Designing a minibinder against a bacterial DUF4286 family protein

The starting design was a helical minibinder of 68 residues, lying mainly along an extended loop of its target, a bacterial DUF4286 family protein. All structures here were modelled, and the effects on binding are estimates that no experiment has tested.

Target sequence: MAKYAFIVLTNPVEGKESEYNDWYNRQHIPDVLNVPGFVSAQRFRLADTQMNRDENRAHKYLAIYEIETDDLAGTLKELRARAGTAEIVPSDAIDMKKVATHIFTPVAEKVLASAVSRPRRVA

Starting binder: NYSDEDEKKLIKLVKKHEDKVKKYFKKELGESNPSLEKMASLLYGYFFWKGYDGPVKENFEEFLEAID

Computed backbone of the complex, before any changes:
Amino acid sequence: MAKYAFIVLTNPVEGKESEYNDWYNRQHIPDVLNVPGFVSAQRFRLADTQMNRDENRAHKYLAIYEIETDDLAGTLKELRARAGTAEIVPSDAIDMKKVATHIFTPVAEKVLASAVSRPRRVA
Amino acid sequence: NYSDEDEKKLIKLVKKHEDKVKKYFKKELGESNPSLEKMASLLYGYFFWKGYDGPVKENFEEFLEAID
């Protein structure tokens, strides 16, 4: 089966950030993971510290999903069919006017720092 | 992305068809009396996920056809 990273950048509606996070964590993530092919999900908040002062800060939250499927188009079709129904319950606490998504394929296996050979330092 | 003008158009369209849109969200999601603003917000999500990528009026007409 082929692997994919599905990147979703979103924002809460002004004044509804608590409701947005509760809905996202307790309702939305489980609903999306019920779609066949979705393997895992993790959410992140934009950190106060960035590499550069002028970095794009248009989105405060990121969701990263792992997808494993032999038919990406079919997996996404199922996601679209469930969205906005009782199977993937929507919320008015997320600002759906400004959502960015990207899907990526891996070009290499995951590398852990523990697997990298390093010179020993001399005390 | 949706402009302020798009939002005004969507609110007017929802108001014009308020009973039908309310019936849909009540049936589908259990919403008993959503505001026009809440219904518009839910529709932006509907358009995004269903892949409706046209002008707001055309997206809304496609939504109405889909829920008939």

The binder's second helix supplied most of the interface, with K38, S41 and L42 against target P90 and D92, and Y44, F48, W49 and K50 spanning target L79 to T101. On the first helix, L29 met target T85 and P90, while E7 formed a salt bridge with target K97. Each round changed the binder and compared it with the parent, the best design so far.

Round 1. The changes were Y2Q/E28T/W49Q/K50F. Y2 had touched target K97, E28 had grazed target T85 and A86, and W49 had rested on target L79, A83 and M96. Both W49 and K50 had hydrogen-bonded to the backbone of target R80. The prediction classed this mutant as strongly affinity-reducing, and the parent stayed. No reliable pose emerged. Losing a large ring and a lysine's hydrogen-bond donor may have loosened this end of the helix.

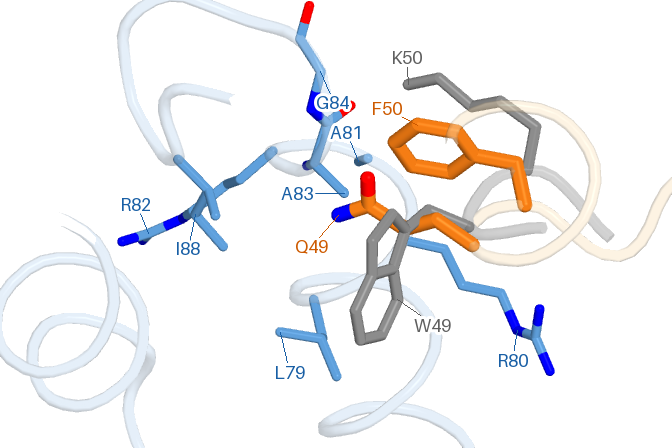
W49Q/K50F laid onto the parent's pose near target L79, R80 and A83, with old side chains gray, new ones orange and target residues blue. Only one of the repeated predictions is pictured each time, with dashes for its possible hydrogen bonds; some don't hold up in repeat predictions, and the text doesn't count them.

Round 2. S41R/L42M changed second-helix residues that had touched target D92 and P90, respectively. With this pair, the modelled complex seemed more loosely bound, and the parent stayed. M42 reached both target residues, and R41 formed a salt bridge with target D92 but also approached the positive target K16. Repulsion may have offset the gain, though the two changes cannot be separated.

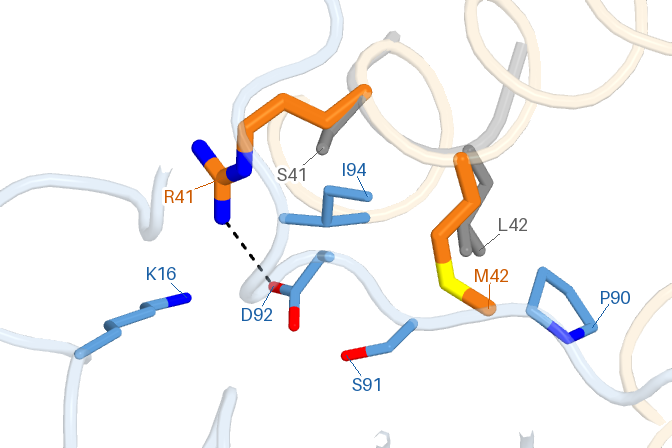
S41R/L42M beside target K16, P90 and D92.

Round 3. Next came N1D/K9E/L29F/F48A. N1 had touched target K98, K9 had no lasting contact, L29 had met target T85 and P90, and F48 had covered target M96, V99 and T101. In silico, affinity declined sharply, and the variant was dropped. It could not be placed with confidence. Alanine may have left that largely nonpolar patch uncovered, but the other changes could also have contributed.

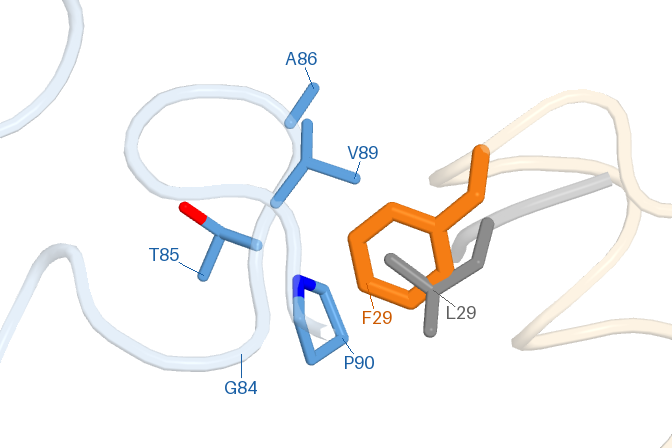
L29F beside target T85, V89 and P90.

Round 4. W49M/K50R replaced the pair that had hydrogen-bonded to target R80, including the ring against target L79, A83 and M96. Carrying these changes, the modelled complex appeared less stable than the parent, which was kept. M49 retained target L79 and A83 but lost M96, while R50 bonded to the backbone of target A81 and A83. With contacts both gained and lost, the cause remained unclear.

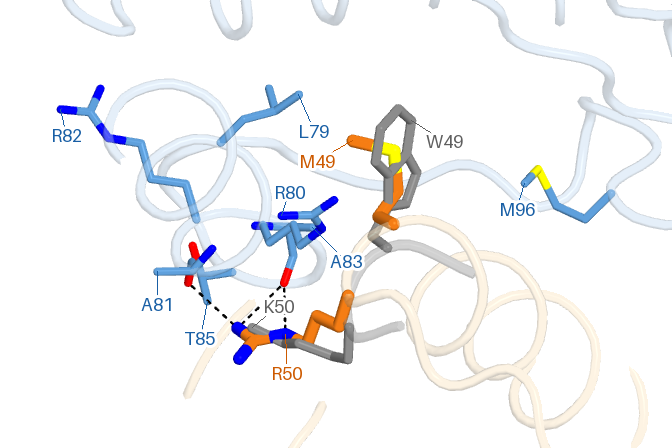
W49M/K50R among target L79, R80, A81, A83 and M96.

Round 5. Y2R/E28F/S41E/K50M altered residues facing target K97, T85 and A86, D92, and the R80 backbone, respectively. The mutant was predicted to be strongly affinity-reducing and was discarded. Its position on the target was uncertain. Plausibly, acid met acid at target D92 and arginine met lysine at target K97, while methionine could not donate the hydrogen bond that K50 had.

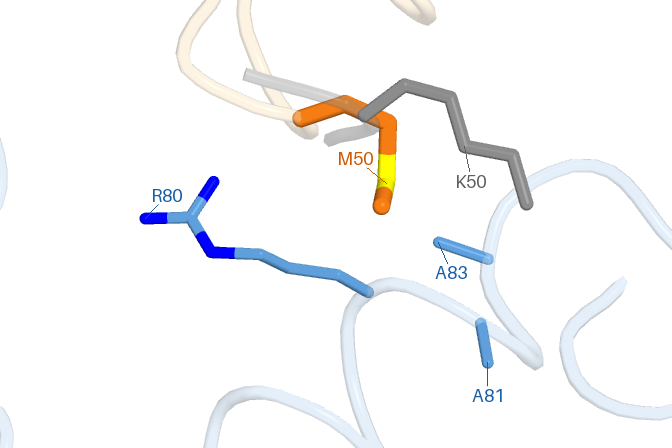
K50M laid onto the parent's pose near target R80, A81 and A83.

Round 6. In L29F/L42M/G45F, the leucines had both touched target P90, with L29 also on target T85, while G45 had only brushed target M96. With these changes, the modelled complex seemed more tightly bound, and it became the parent. F45 reached target W23, H28, I88, P90 and M96, F29 added target G84 and V89, and M42 added target S91 and D92. Binder D4, Y24 and E28 also gained polar contacts. A ring filling the space left by glycine is an attractive explanation, although G45F was never tested alone.

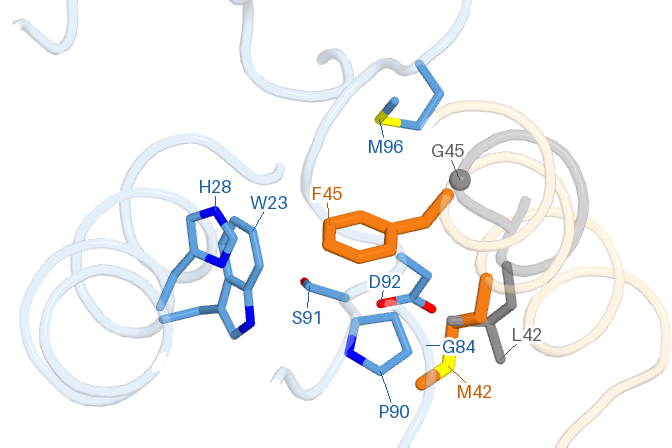
G45F/L42M among target W23, H28, P90, D92 and M96.

Round 7. The changes were Y24Q/E28D/F48M. Y24 and E28 had hydrogen-bonded to the backbone of target G84 and A86, respectively, and F48 had covered target M96, V99 and T101. In silico, affinity fell far below that of the parent, which stayed. The model gave no dependable pose. Backbone hydrogen bonds demand precise reach, so the shorter glutamine and aspartate may have fallen short.

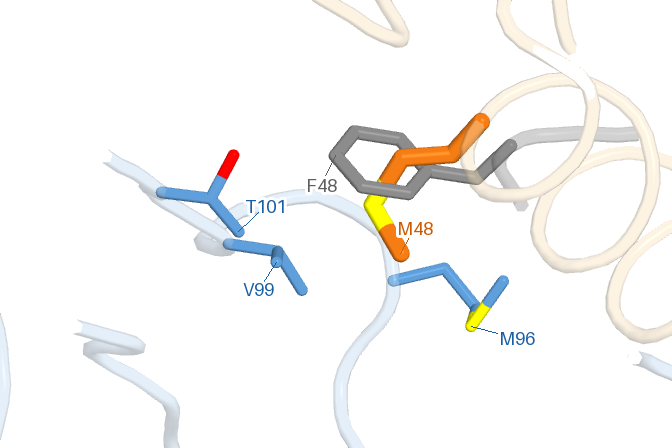
F48M beside target M96, V99 and T101.

Round 8. Y2R/D4N/K38W/F48Y changed Y2, which had touched target K97, and D4, which had formed a salt bridge with it. K38 had lain against target D92, and F48 against target M96, V99 and T101. The resulting complex appeared much less stable in the model and was set aside. Most contacts survived, but N4 only grazed target K97, now beside the positive R2. Poorer charge pairing may have mattered, though the contacts hardly explain so large a drop.

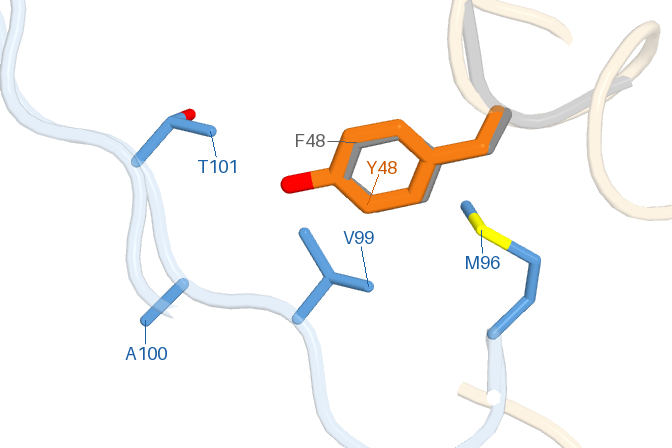
F48Y beside target M96, V99 and T101.

Round 9. E7Q/E28L/S41N/K50L came next. E7 had paired with target K97, S41 had touched target D92, and E28 and K50 had bonded to the target backbone, at A86 and at R80, A81 and A83, respectively. The predicted classification was strongly affinity-reducing, so the parent stayed. No trustworthy arrangement was found. Leucine side chains cannot hydrogen-bond and glutamine has no charge, so several polar anchors were probably lost together.

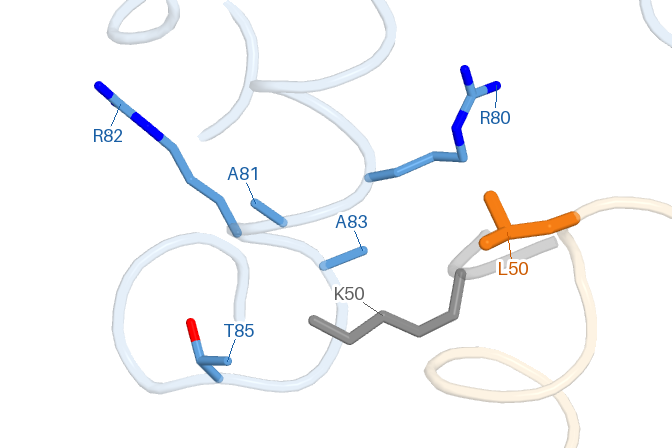
K50L laid onto the parent's pose near target R80, A81 and A83.

Round 10. S41A/F48W changed the serine against target D92 and the ring over target M96, V99 and T101. With this pair, the modelled complex seemed about as tightly bound, and the parent was kept. Both new residues touched the same partners as before. This suggested that the serine hydroxyl was dispensable and that a larger ring added little.

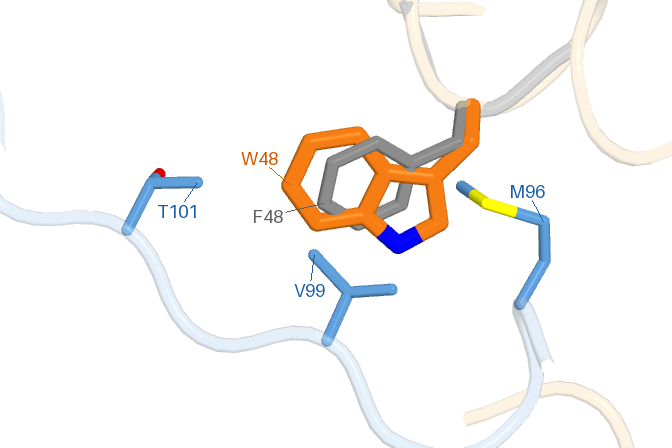
F48W beside target M96, V99 and T101.

Round 11. In S32K/S41R/Y46R/K50R, the loop residue S32 had no lasting contact, S41 had touched target D92, Y46 had touched target G84, and K50 had bonded to the backbone of target R80, A81 and A83. In silico, affinity improved, and this variant became the parent. R50 bonded to target A81 and A83, R46 stayed on target G84, and K32 remained free. R41 touched target D92, again near target K16, so that like charge was tolerable here. Arginine may suit this loop's exposed carbonyls, but S41R and K50R had each appeared in a losing variant, and no single change can take the credit.

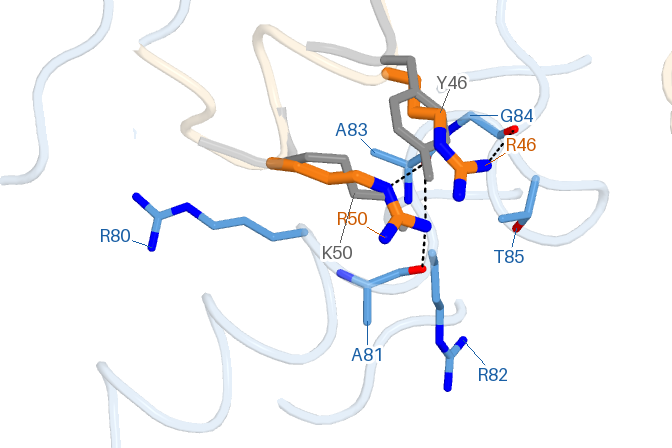
Y46R/K50R along target R80, A81, A83 and G84.

Round 12. Y24L/F29I replaced two first-helix rings. Y24 had bonded to the backbone of target G84, and F29 had rested on target G84, T85 and P90. Carrying this pair, the modelled complex appeared less stable, and the parent stayed. L24 made no lasting contact, I29 touched only target V89 and P90, and binder E28 lost its bond to target A86. The smaller side chains probably loosened the helix's hold on the loop.

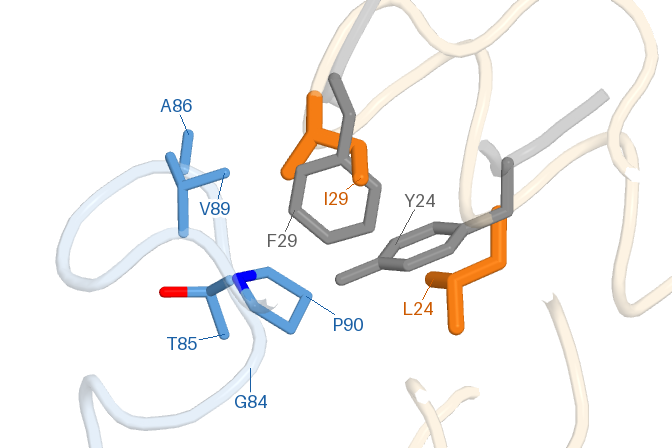
Y24L/F29I near target G84, T85, V89 and P90.

Round 13. The changes were E28K/R46Y/F48W/R50L. E28 had bonded to target A86 and R50 to target A81 and A83, while R46 had touched target G84 and F48 target M96 and V99. The mutant was predicted to be strongly affinity-reducing and was dropped. Its pose was unresolved. Y46 and W48 had been tolerated earlier, so suspicion fell on the likely loss of backbone bonds from binder positions 28 and 50.

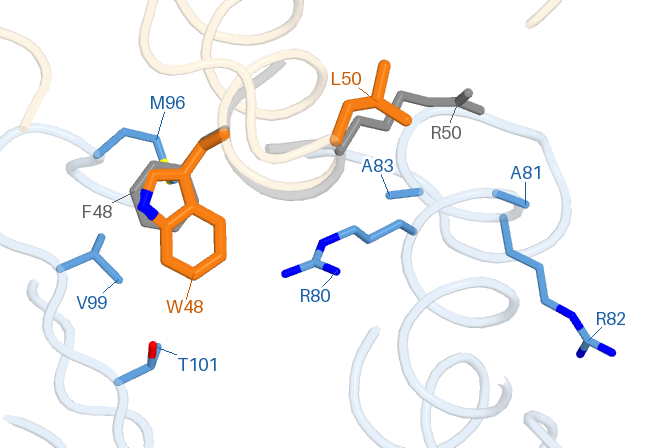
F48W/R50L near target A81, A83, M96 and V99.

Round 14. Y2F/Y44L replaced a tyrosine that had only grazed target K97 and another that had rested on target M96. With these changes, the modelled complex seemed more tightly bound, and it became the parent. F2 brushed target M96 and K97, and L44 kept target M96. The new hydrogen bonds came from binder N1, to the backbone of target K98 and V99, so the benefit may have been indirect, through a better-seated N-terminus.

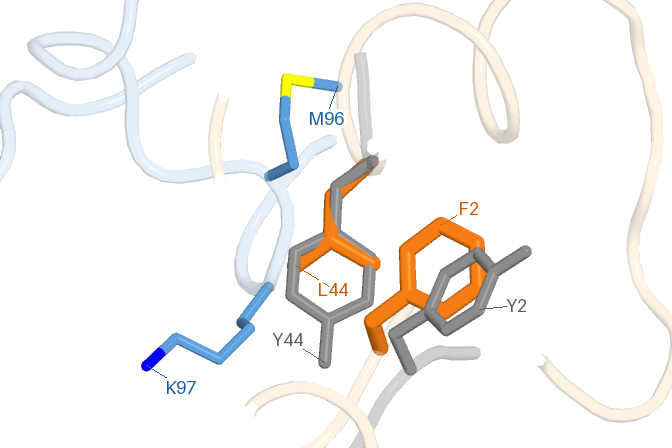
Y2F/Y44L beside target M96 and K97.

Round 15. In E31L/W49M/R50K/E62R, neither glutamate had a lasting target contact. W49 had touched target V8, M96, V99 and T101, and R50 had bonded to target A81 and A83. In silico, affinity was on par with the parent, which stayed. L31 and R62 remained free, M49 shifted to target L79 and A83, and K50 added a bond to target R80. Binder K38 gained a salt bridge with target D92, so gains may have balanced the loss of the ring.

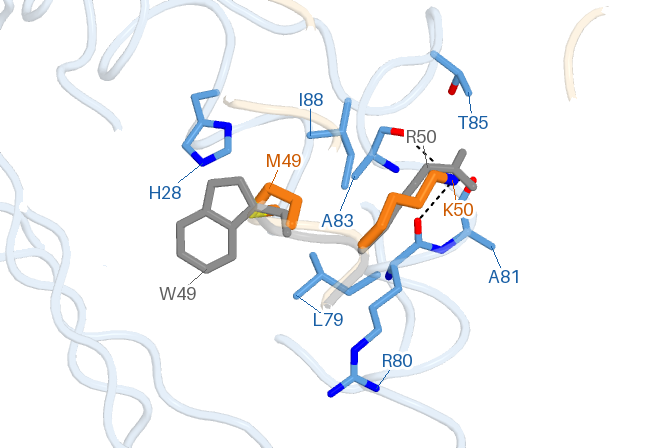
W49M/R50K near target L79, R80, A81 and A83.

Round 16. K8E/F48R/E62I changed two residues without lasting target contacts, along with the ring on target M96 and V99. The modelled complex appeared about as stable as the parent, which was kept. E8 and I62 stayed free, and R48 touched the same target residues as F48. Arginine's long aliphatic stem could apparently stand in for the ring.

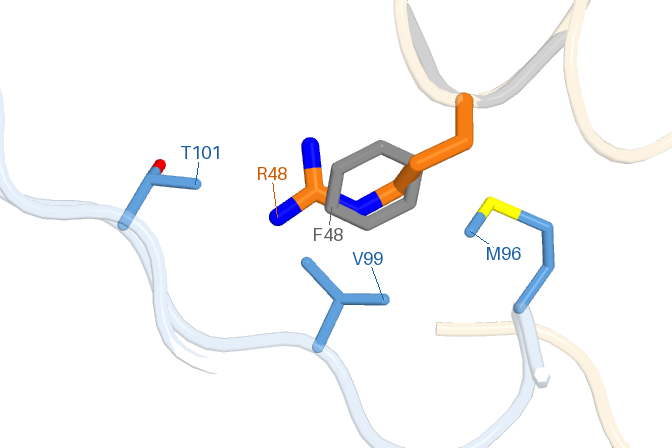
F48R beside target M96, V99 and T101.

Round 17. F2L/L44T changed the residue brushing target M96 and K97 and the leucine resting on target M96. The prediction classed this mutant as affinity-reducing, and the parent stayed. L2 kept its light contacts, but T44 only grazed target M96, and binder N1 no longer lay against target K98 and V99. Threonine was probably too short and polar to cover the methionine, though F2L may have shared the blame.

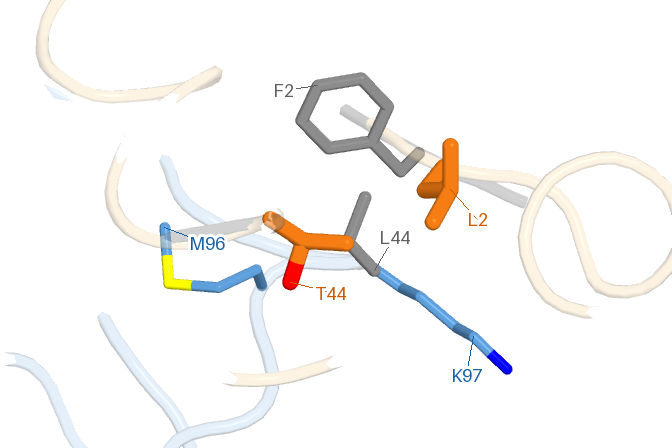
F2L/L44T beside target M96 and K97.

The best design came from round 14 and carried Y2F/L29F/S32K/S41R/L42M/Y44L/G45F/Y46R/K50R. It was predicted to bind far better than the start, with a confidently modelled interface.

Final binder: NFSDEDEKKLIKLVKKHEDKVKKYFKKEFGEKNPSLEKMARMLLFRFFWRGYDGPVKENFEEFLEAID

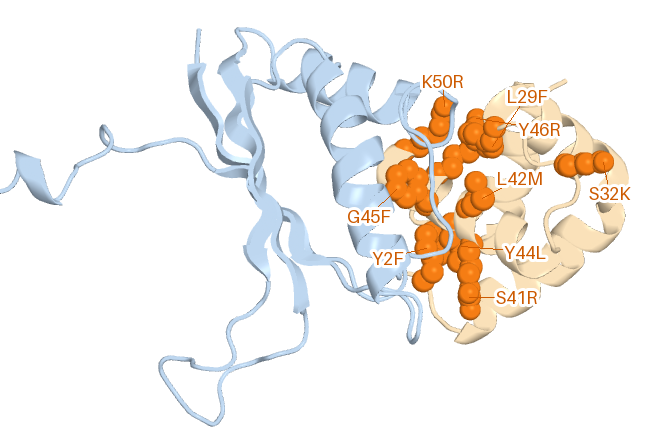
The whole final complex, with the target pale blue, the binder pale orange and side chains that differ from the start as orange spheres.

The predictions favored a nonpolar center: binder F45 against target W23, H28, I88, P90, I94 and M96, flanked by F29 and M42 around target P90 and by L44 on target M96. Large side chains at binder positions 48 and 49 covered the area around target M96 and V99, with some freedom in their identity.

Around that center, the predictions favored hydrogen bonds to the target's backbone: binder Y24 and R46 to target G84, E28 to target A86, arginine or lysine at binder position 50 to target A81 and A83, and N1 to target K98 and V99. Acidic binder D4 and E7 complemented target K97.

The changes to avoid, by these predictions, were neutralizing those acids, shrinking binder positions 24 and 29 together, putting a short polar residue at 44, and replacing E28 or making position 50 nonpolar. The last two mostly occurred together, so their separate costs remain unknown.